Target, a bacterial single-stranded DNA-binding protein: MRGVNKVILVGSLGANPQSKNFPNGGSYAQFSIATSERWQDQRSGEWRENTEWHRIVAYGRLGEIALQYLTKGAKVYIEGSLHTRKWTDEKRIERYVTEVKVIQMQRLDTQPIANPV

Starting nanobody: QVQLQESGGGLVQAGGSLRLSCAASGRTSEIISMGWFRQAPGKEREFVATIFRKGNLRYYTDSVKGRFTISRDNAKNTVYLQMNSLKPDDTAVYYCAASLKLYFNVDLEGAYGYWGQGTQVTVSS

Co-folded model of the target and the binder:
Amino acid sequence: MRGVNKVILVGSLGANPQSKNFPNGGSYAQFSIATSERWQDQRSGEWRENTEWHRIVAYGRLGEIALQYLTKGAKVYIEGSLHTRKWTDEKRIERYVTEVKVIQMQRLDTQPIANPV
Amino acid sequence: QVQLQESGGGLVQAGGSLRLSCAASGRTSEIISMGWFRQAPGKEREFVATIFRKGNLRYYTDSVKGRFTISRDNAKNTVYLQMNSLKPDDTAVYYCAASLKLYFNVDLEGAYGYWGQGTQVTVSS
Repeated sequence: MRGVNKVILVGSLGANPQSKNFPNGGSYAQFSIATSERWQDQRSGEWRENTEWHRIVAYGRLGEIALQYLTKGAKVYIEGSLHTRKWTDEKRIERYVTEVKVIQMQRLDTQPIANPV
Repeated sequence: QVQLQESGGGLVQAGGSLRLSCAASGRTSEIISMGWFRQAPGKEREFVATIFRKGNLRYYTDSVKGRFTISRDNAKNTVYLQMNSLKPDDTAVYYCAASLKLYFNVDLEGAYGYWGQGTQVTVSS
């Protein structure tokens, strides 16, 4: 049948979103979010933490809003899908990167004081 | 809380123009976006346009692009919808909506927590 390609993430931005260009014009937003798990090691009693970084791309309106309103440290809820793209590195070797394409997104933390118009 | 009051509706002939206004009061400094939805008889309420406080971010549903323009006057806490080249299909109750939260899917009703009571726009042939 068709299968399911769905990603759900809640995490924080590691840096401000970056505007990127398509080869034939237009632009999109790219950023990374961190998700973390924390647990207490049962043998040692020490707290442990693991952080995963997720590469996010947002197209169209979603990207435009992200570039204007998201900053480093913002906490977001994301629904999206996995997409793998090919790129060529500086040594002319083809590489693959998996990104989460945003379908739906919401900022979860309180925004800073709004700017005047 | 936020209160929204629409005005400017009425009866107009096809090809004509109207300007809707939505005055906001209350916690207006916290508003992130304001927009317009409309509901024709027997249909679901649909997105028309929205404007964000920051940046030049304005979004329209496809059927009104080029004919409708959303704008804001921050000093009056008022958002306007200029409707030109009106068609009978534009007949609906128009609702103003506002959000104090940052939702990225601007065409969904759930993105807006505050709503006006609506103003009727009727476009005759």

The site comprised a helical stretch of the target, Arg61 to Tyr69, the adjoining Leu70, and a strand from Ile103 to Arg107. The binder's CDR2 lay along the helix, while CDR3 reached both helix and strand. Residues were numbered sequentially along each chain, not by an antibody scheme. All structures and mutational effects were computed rather than measured.

When p.Tyr59Ser was modeled in CDR2, the complex was destabilized relative to the starting design. Tyrosine had rested against target Arg61 and Ile65 and hydrogen-bonded to Glu64. Serine formed a hydrogen bond to Arg61 but reached neither of the others, and several other binder contacts with the helix lapsed, suggesting that the long aromatic side chain helped seat the loop.

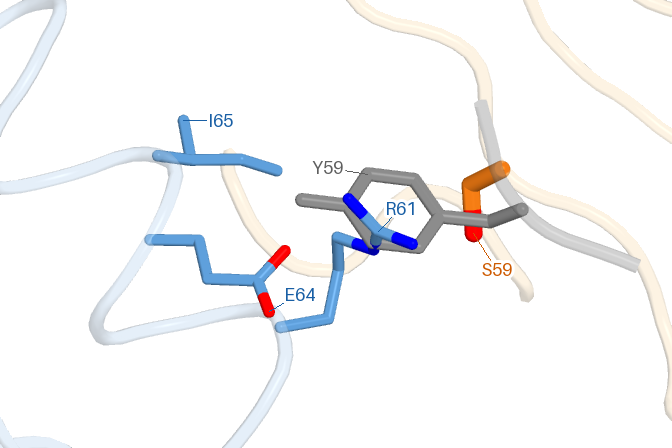
The p.Tyr59Ser site with target Arg61, Glu64 and Ile65, showing the old side chain in gray, the new one in orange and target residues in blue. Each close-up shows one of several predicted models, with close polar atoms joined by dashes; the discussion ignores those that don't recur across predictions.

In the variant combining p.Arg53Lys and p.Phe104Arg, predicted binding was far weaker than in the running best. No reliable placement emerged. Binder Arg53 had only grazed target Tyr69, whereas Phe104 in CDR3 had nestled among target Leu62, Ile65, Ala66, Leu70, Met105 and Gln106. A charge in that largely nonpolar pocket was the likelier cause.

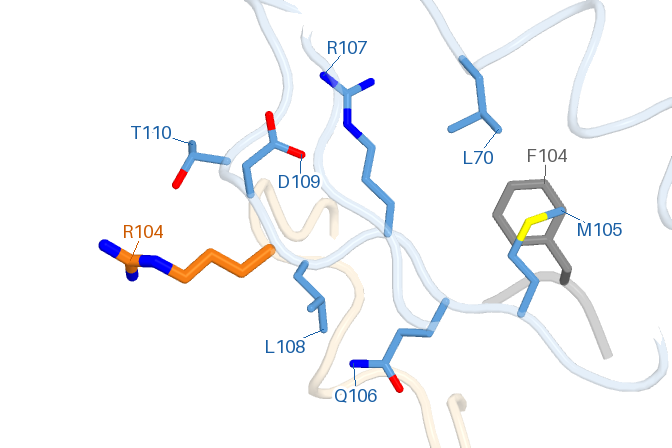
The p.Phe104Arg variant superposed on the earlier pose, with target Leu70 and Met105 to Thr110.

Set against the running best, p.Arg53Lys alone was about equal in predicted binding. Lysine skimmed target Tyr69 as arginine had, although binder Tyr60 lost its backbone hydrogen bond to target Arg61. This implicated position 104 in the preceding loss. The mutation was not retained.

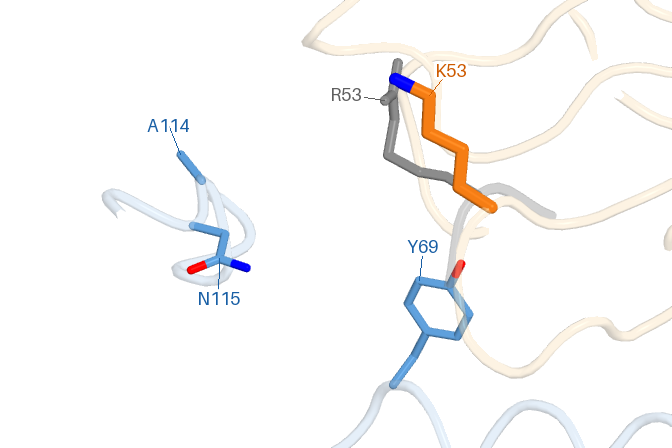
The p.Arg53Lys site with target Tyr69, Ala114 and Asn115.

Modeling p.Leu102Ile in CDR3 left the complex essentially unaffected, and leucine stayed. Both isomers touched target Tyr69 and Arg107 and shared a backbone hydrogen bond with the latter, an interaction that requires no particular side chain. Binder Phe104 exchanged target Leu62 for Arg107.

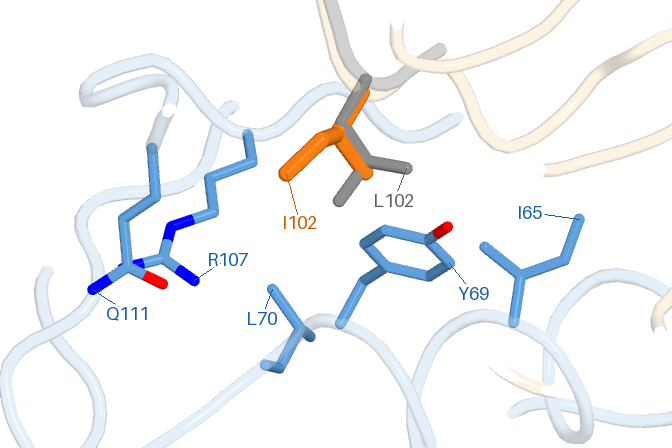
The p.Leu102Ile site with target Ile65, Tyr69, Leu70, Arg107 and Gln111.

With p.Asn105Met, the predicted association was about as strong as in the running best, which stood. The binder's methionine kept contact with target Gln104 but lacked asparagine's hydrogen bonds to the backbone of target Ile103 and Met105. Neighboring backbone bonds were also lost, perhaps offset by new contacts from binder Leu102 to target Ile65 and Gln106.

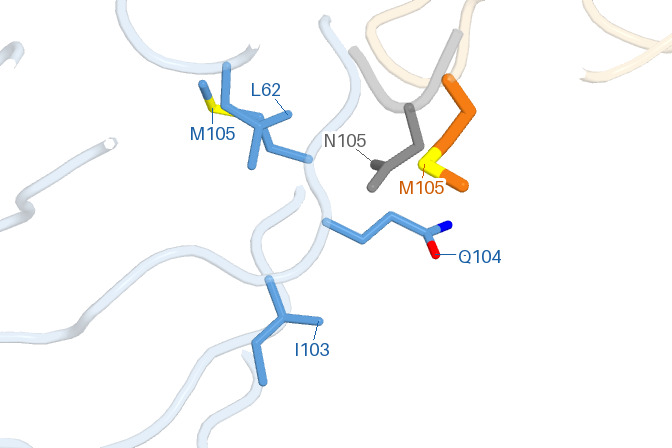
The p.Asn105Met site with target Leu62, Ile103, Gln104 and Met105.

The p.Phe104Glu variant proved far inferior to the running best in predicted binding. It could not be positioned with confidence. Glutamate offered a carboxylate, costly to strip of water, where phenylalanine had filled the pocket between the target's helix and strand. Neither sign of charge appeared to suit this site.

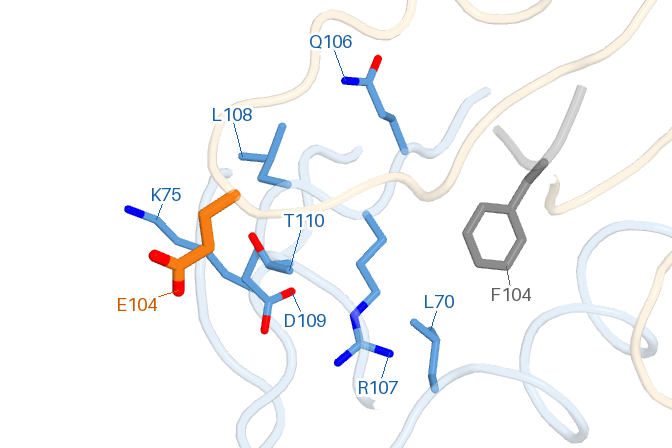
The p.Phe104Glu variant superposed on the earlier pose, with target Leu70, Lys75 and Gln106 to Thr110.

When p.Phe52Trp and p.Tyr103Thr were modeled together, the complex was greatly destabilized. Its geometry became uncertain. Binder Phe52 in CDR2 had leaned on target Ile65 and Tyr69, and binder Tyr103 in CDR3 on target Gln106. Tryptophan may have crowded the helix, or threonine removed a useful ring; the two effects could not be separated.

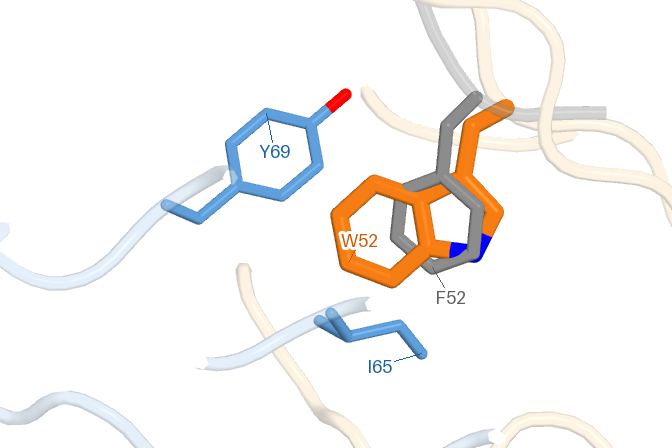
The p.Phe52Trp site with target Ile65 and Tyr69.

In the design carrying p.Phe52Leu and p.Leu108Arg, binding was predicted to be stronger than in the running best. Leucine preserved the contacts with target Ile65 and Tyr69, while arginine gave a previously unengaged CDR3 position a hydrogen bond to target Gln104. The backbone of binder Arg53 also bonded to target Tyr69. A closer CDR2 fit, the added polar contact or both could have contributed, and the pair was carried forward.

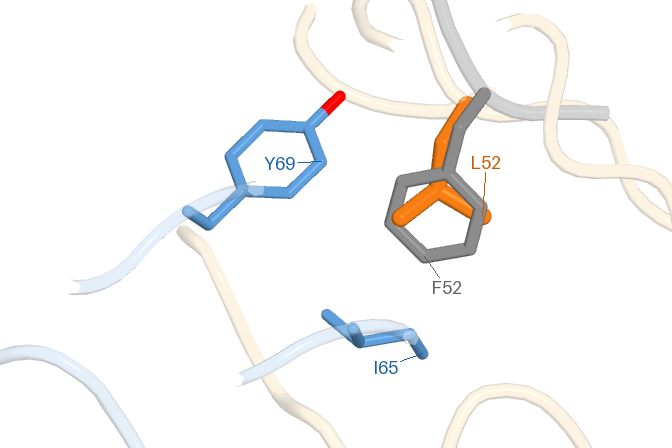
The p.Phe52Leu site with target Ile65 and Tyr69.

Compared with this new running best, the variant with p.Tyr59Pro and p.Phe104Ser was far inferior in expected binding. No dependable arrangement was found. Proline could not reproduce tyrosine's hydrogen bond to target Glu64, and serine was too small and polar to fill the pocket beside target Ile65 and Leu70. Either might have sufficed.

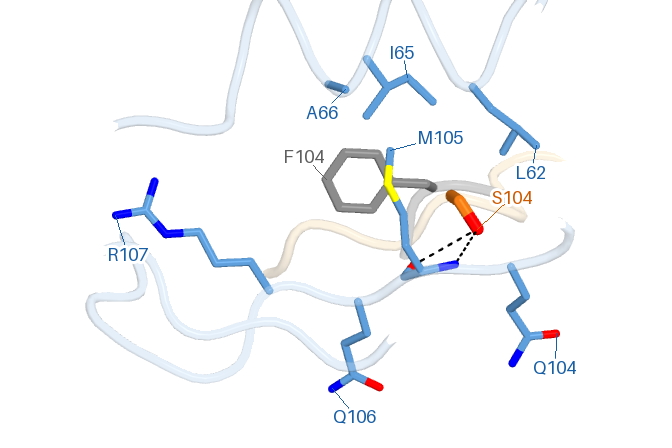
The p.Phe104Ser site with target Leu62, Ile65, Ala66 and Gln104 to Arg107.

Introducing p.Tyr59Arg with p.Lys101Phe severely destabilized the modeled complex. The binder's position was left unresolved. Arginine put a positive charge where tyrosine had lain against target Arg61, possibly causing repulsion. Lys101 in CDR3 had only brushed target Gln106, but an effect of phenylalanine on the loop could not be excluded.

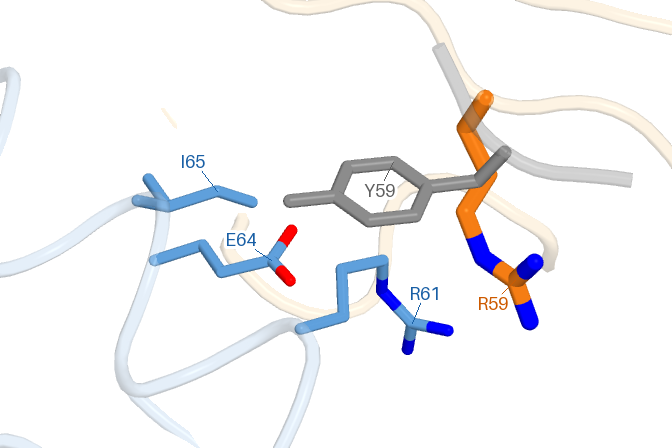
The p.Tyr59Arg site with target Arg61, Glu64 and Ile65.

In the p.Phe104Tyr variant, the computed association was much weaker than in the running best. Tyrosine kept phenylalanine's contacts and added target Tyr69, while binder Leu102 lost its packing against target Arg107. These small shifts did not explain so large a drop; the hydroxyl may have been poorly accommodated in nonpolar surroundings.

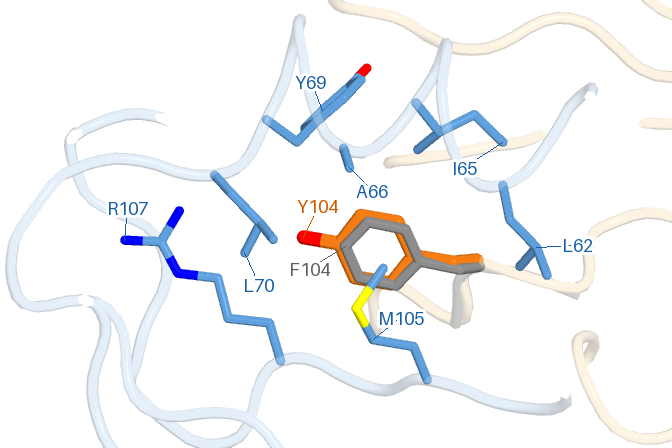
The p.Phe104Tyr site with target Leu62, Ile65, Ala66, Tyr69, Leu70, Met105 and Arg107.

Set against the running best, the design with p.Phe104Met and p.Arg108His was far inferior in predicted binding. Methionine still reached target Ile65, Leu70 and Met105 but no longer Ala66, Gln106 or Arg107, and histidine forfeited the hydrogen bond to target Gln104. A less completely filled pocket and the missing bond were both plausible causes.

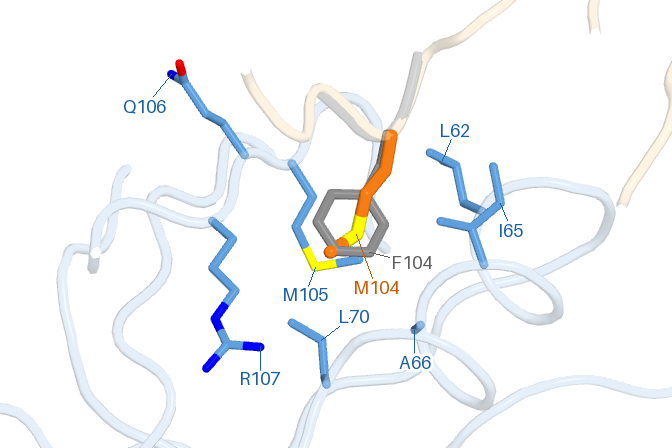
The p.Phe104Met site with target Leu62, Ile65, Ala66, Leu70 and Met105 to Arg107.

When p.Leu57Pro was modeled in CDR2, the complex was strongly destabilized. Leucine had covered target Ile65 and Gln68, whereas proline met Gln68 and Tyr69. Binder Tyr59 lost its hydrogen bond to target Glu64, and binder Lys54 its packing against target Gln68, suggesting that the constrained backbone had distorted the loop.

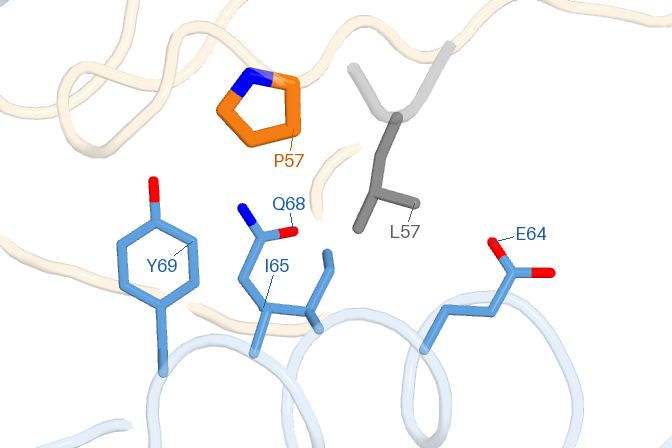
The p.Leu57Pro site with target Glu64, Ile65, Gln68 and Tyr69.

With p.Leu102Ala and p.Tyr103Phe together, predicted binding was stronger than in the running best. Alanine kept the backbone bond to target Arg107 but relinquished Tyr69, which binder Phe104 now reached while leaving target Gln106. Binder Phe103 touched target Gln104 as well as Gln106. The smaller side chains may have let CDR3 settle more closely, although neither was tested alone. Both were retained.

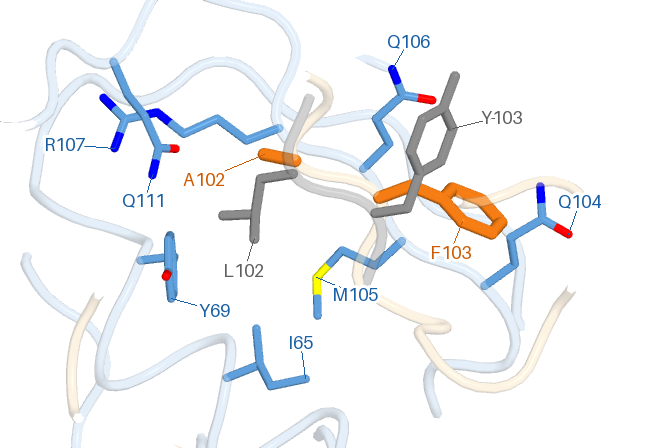
The p.Leu102Ala and p.Tyr103Phe sites with target Ile65, Tyr69, Gln104 to Arg107 and Gln111.

The p.Asn105Tyr variant fell far below the running best in predicted binding. No trustworthy pose was obtained. Asparagine's hydrogen bonds to the target strand had been dispensable in the methionine variant, so their loss was an insufficient explanation. More probably, the rigid ring did not fit where a flexible chain had.

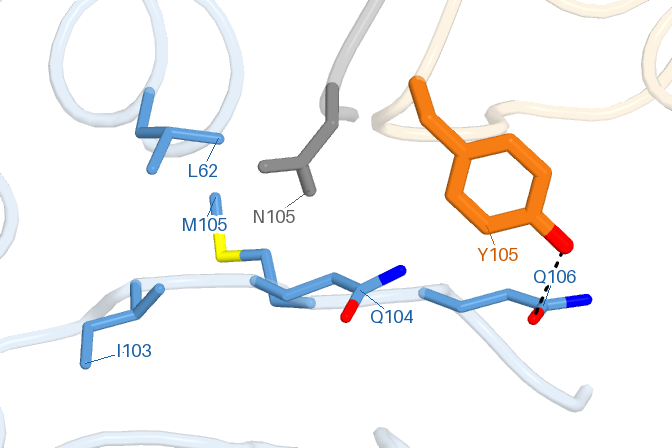
The p.Asn105Tyr site with target Leu62 and Ile103 to Gln106.

When p.Ile32Phe was modeled in CDR1, the complex was stabilized, and the mutation was kept. Both residues contacted target Tyr69, and binder Phe103 lost its contact with target Gln106. No new partner accounted for the gain, but an aromatic ring may have offered Tyr69 a broader surface.

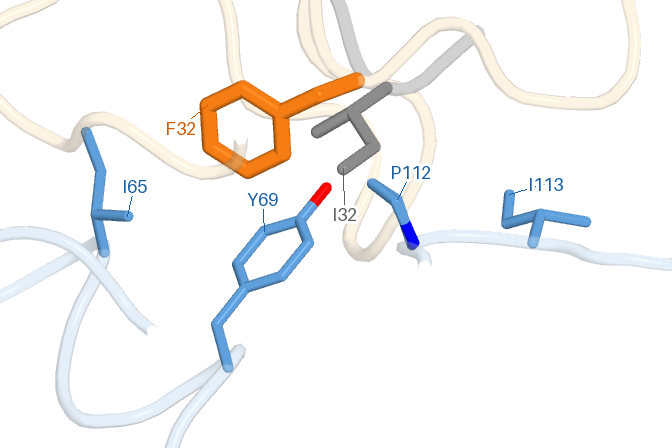
The p.Ile32Phe site with target Ile65, Tyr69, Pro112 and Ile113.

The best design overall combined p.Ile32Phe, p.Phe52Leu, p.Leu102Ala, p.Tyr103Phe and p.Leu108Arg. It had a confidently modeled interface and was predicted to bind far better than the starting nanobody.

Final nanobody: QVQLQESGGGLVQAGGSLRLSCAASGRTSEIFSMGWFRQAPGKEREFVATILRKGNLRYYTDSVKGRFTISRDNAKNTVYLQMNSLKPDDTAVYYCAASLKAFFNVDREGAYGYWGQGTQVTVSS

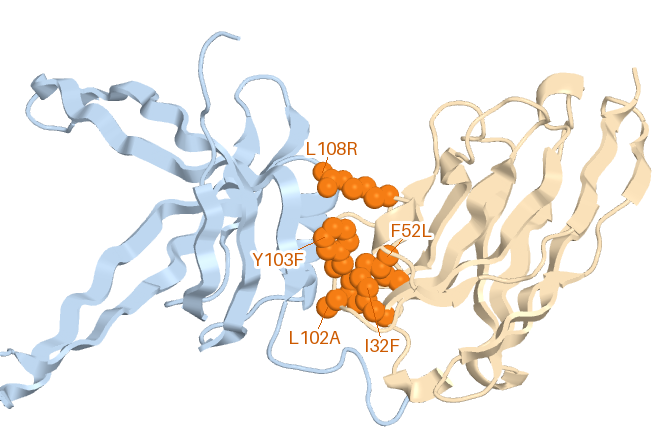
The final complex, with the target in pale blue, the binder in pale orange and side chains differing from the start as orange spheres.

Taken together, the predictions favored phenylalanine at binder position 104, filling the pocket lined by target Ile65, Ala66, Leu70 and Met105. Every design that replaced it fared far worse, even with tyrosine. Along the target helix, they favored nonpolar cover for Ile65 and Tyr69 from binder Phe32, Leu52 and Leu57, with binder Tyr59 spanning target Arg61, Glu64 and Ile65. Along the strand, they favored backbone pairing through binder positions 102 and 104, a small residue at 102 together with phenylalanine at 103, and a long hydrogen-bond donor at 108, the last supported only alongside Leu52. Binder position 53 tolerated either arginine or lysine, and 105 either asparagine or methionine. The changes to avoid were charge or a hydroxyl at binder position 104, a bulky ring at 105, proline at 57 and a short side chain at 59.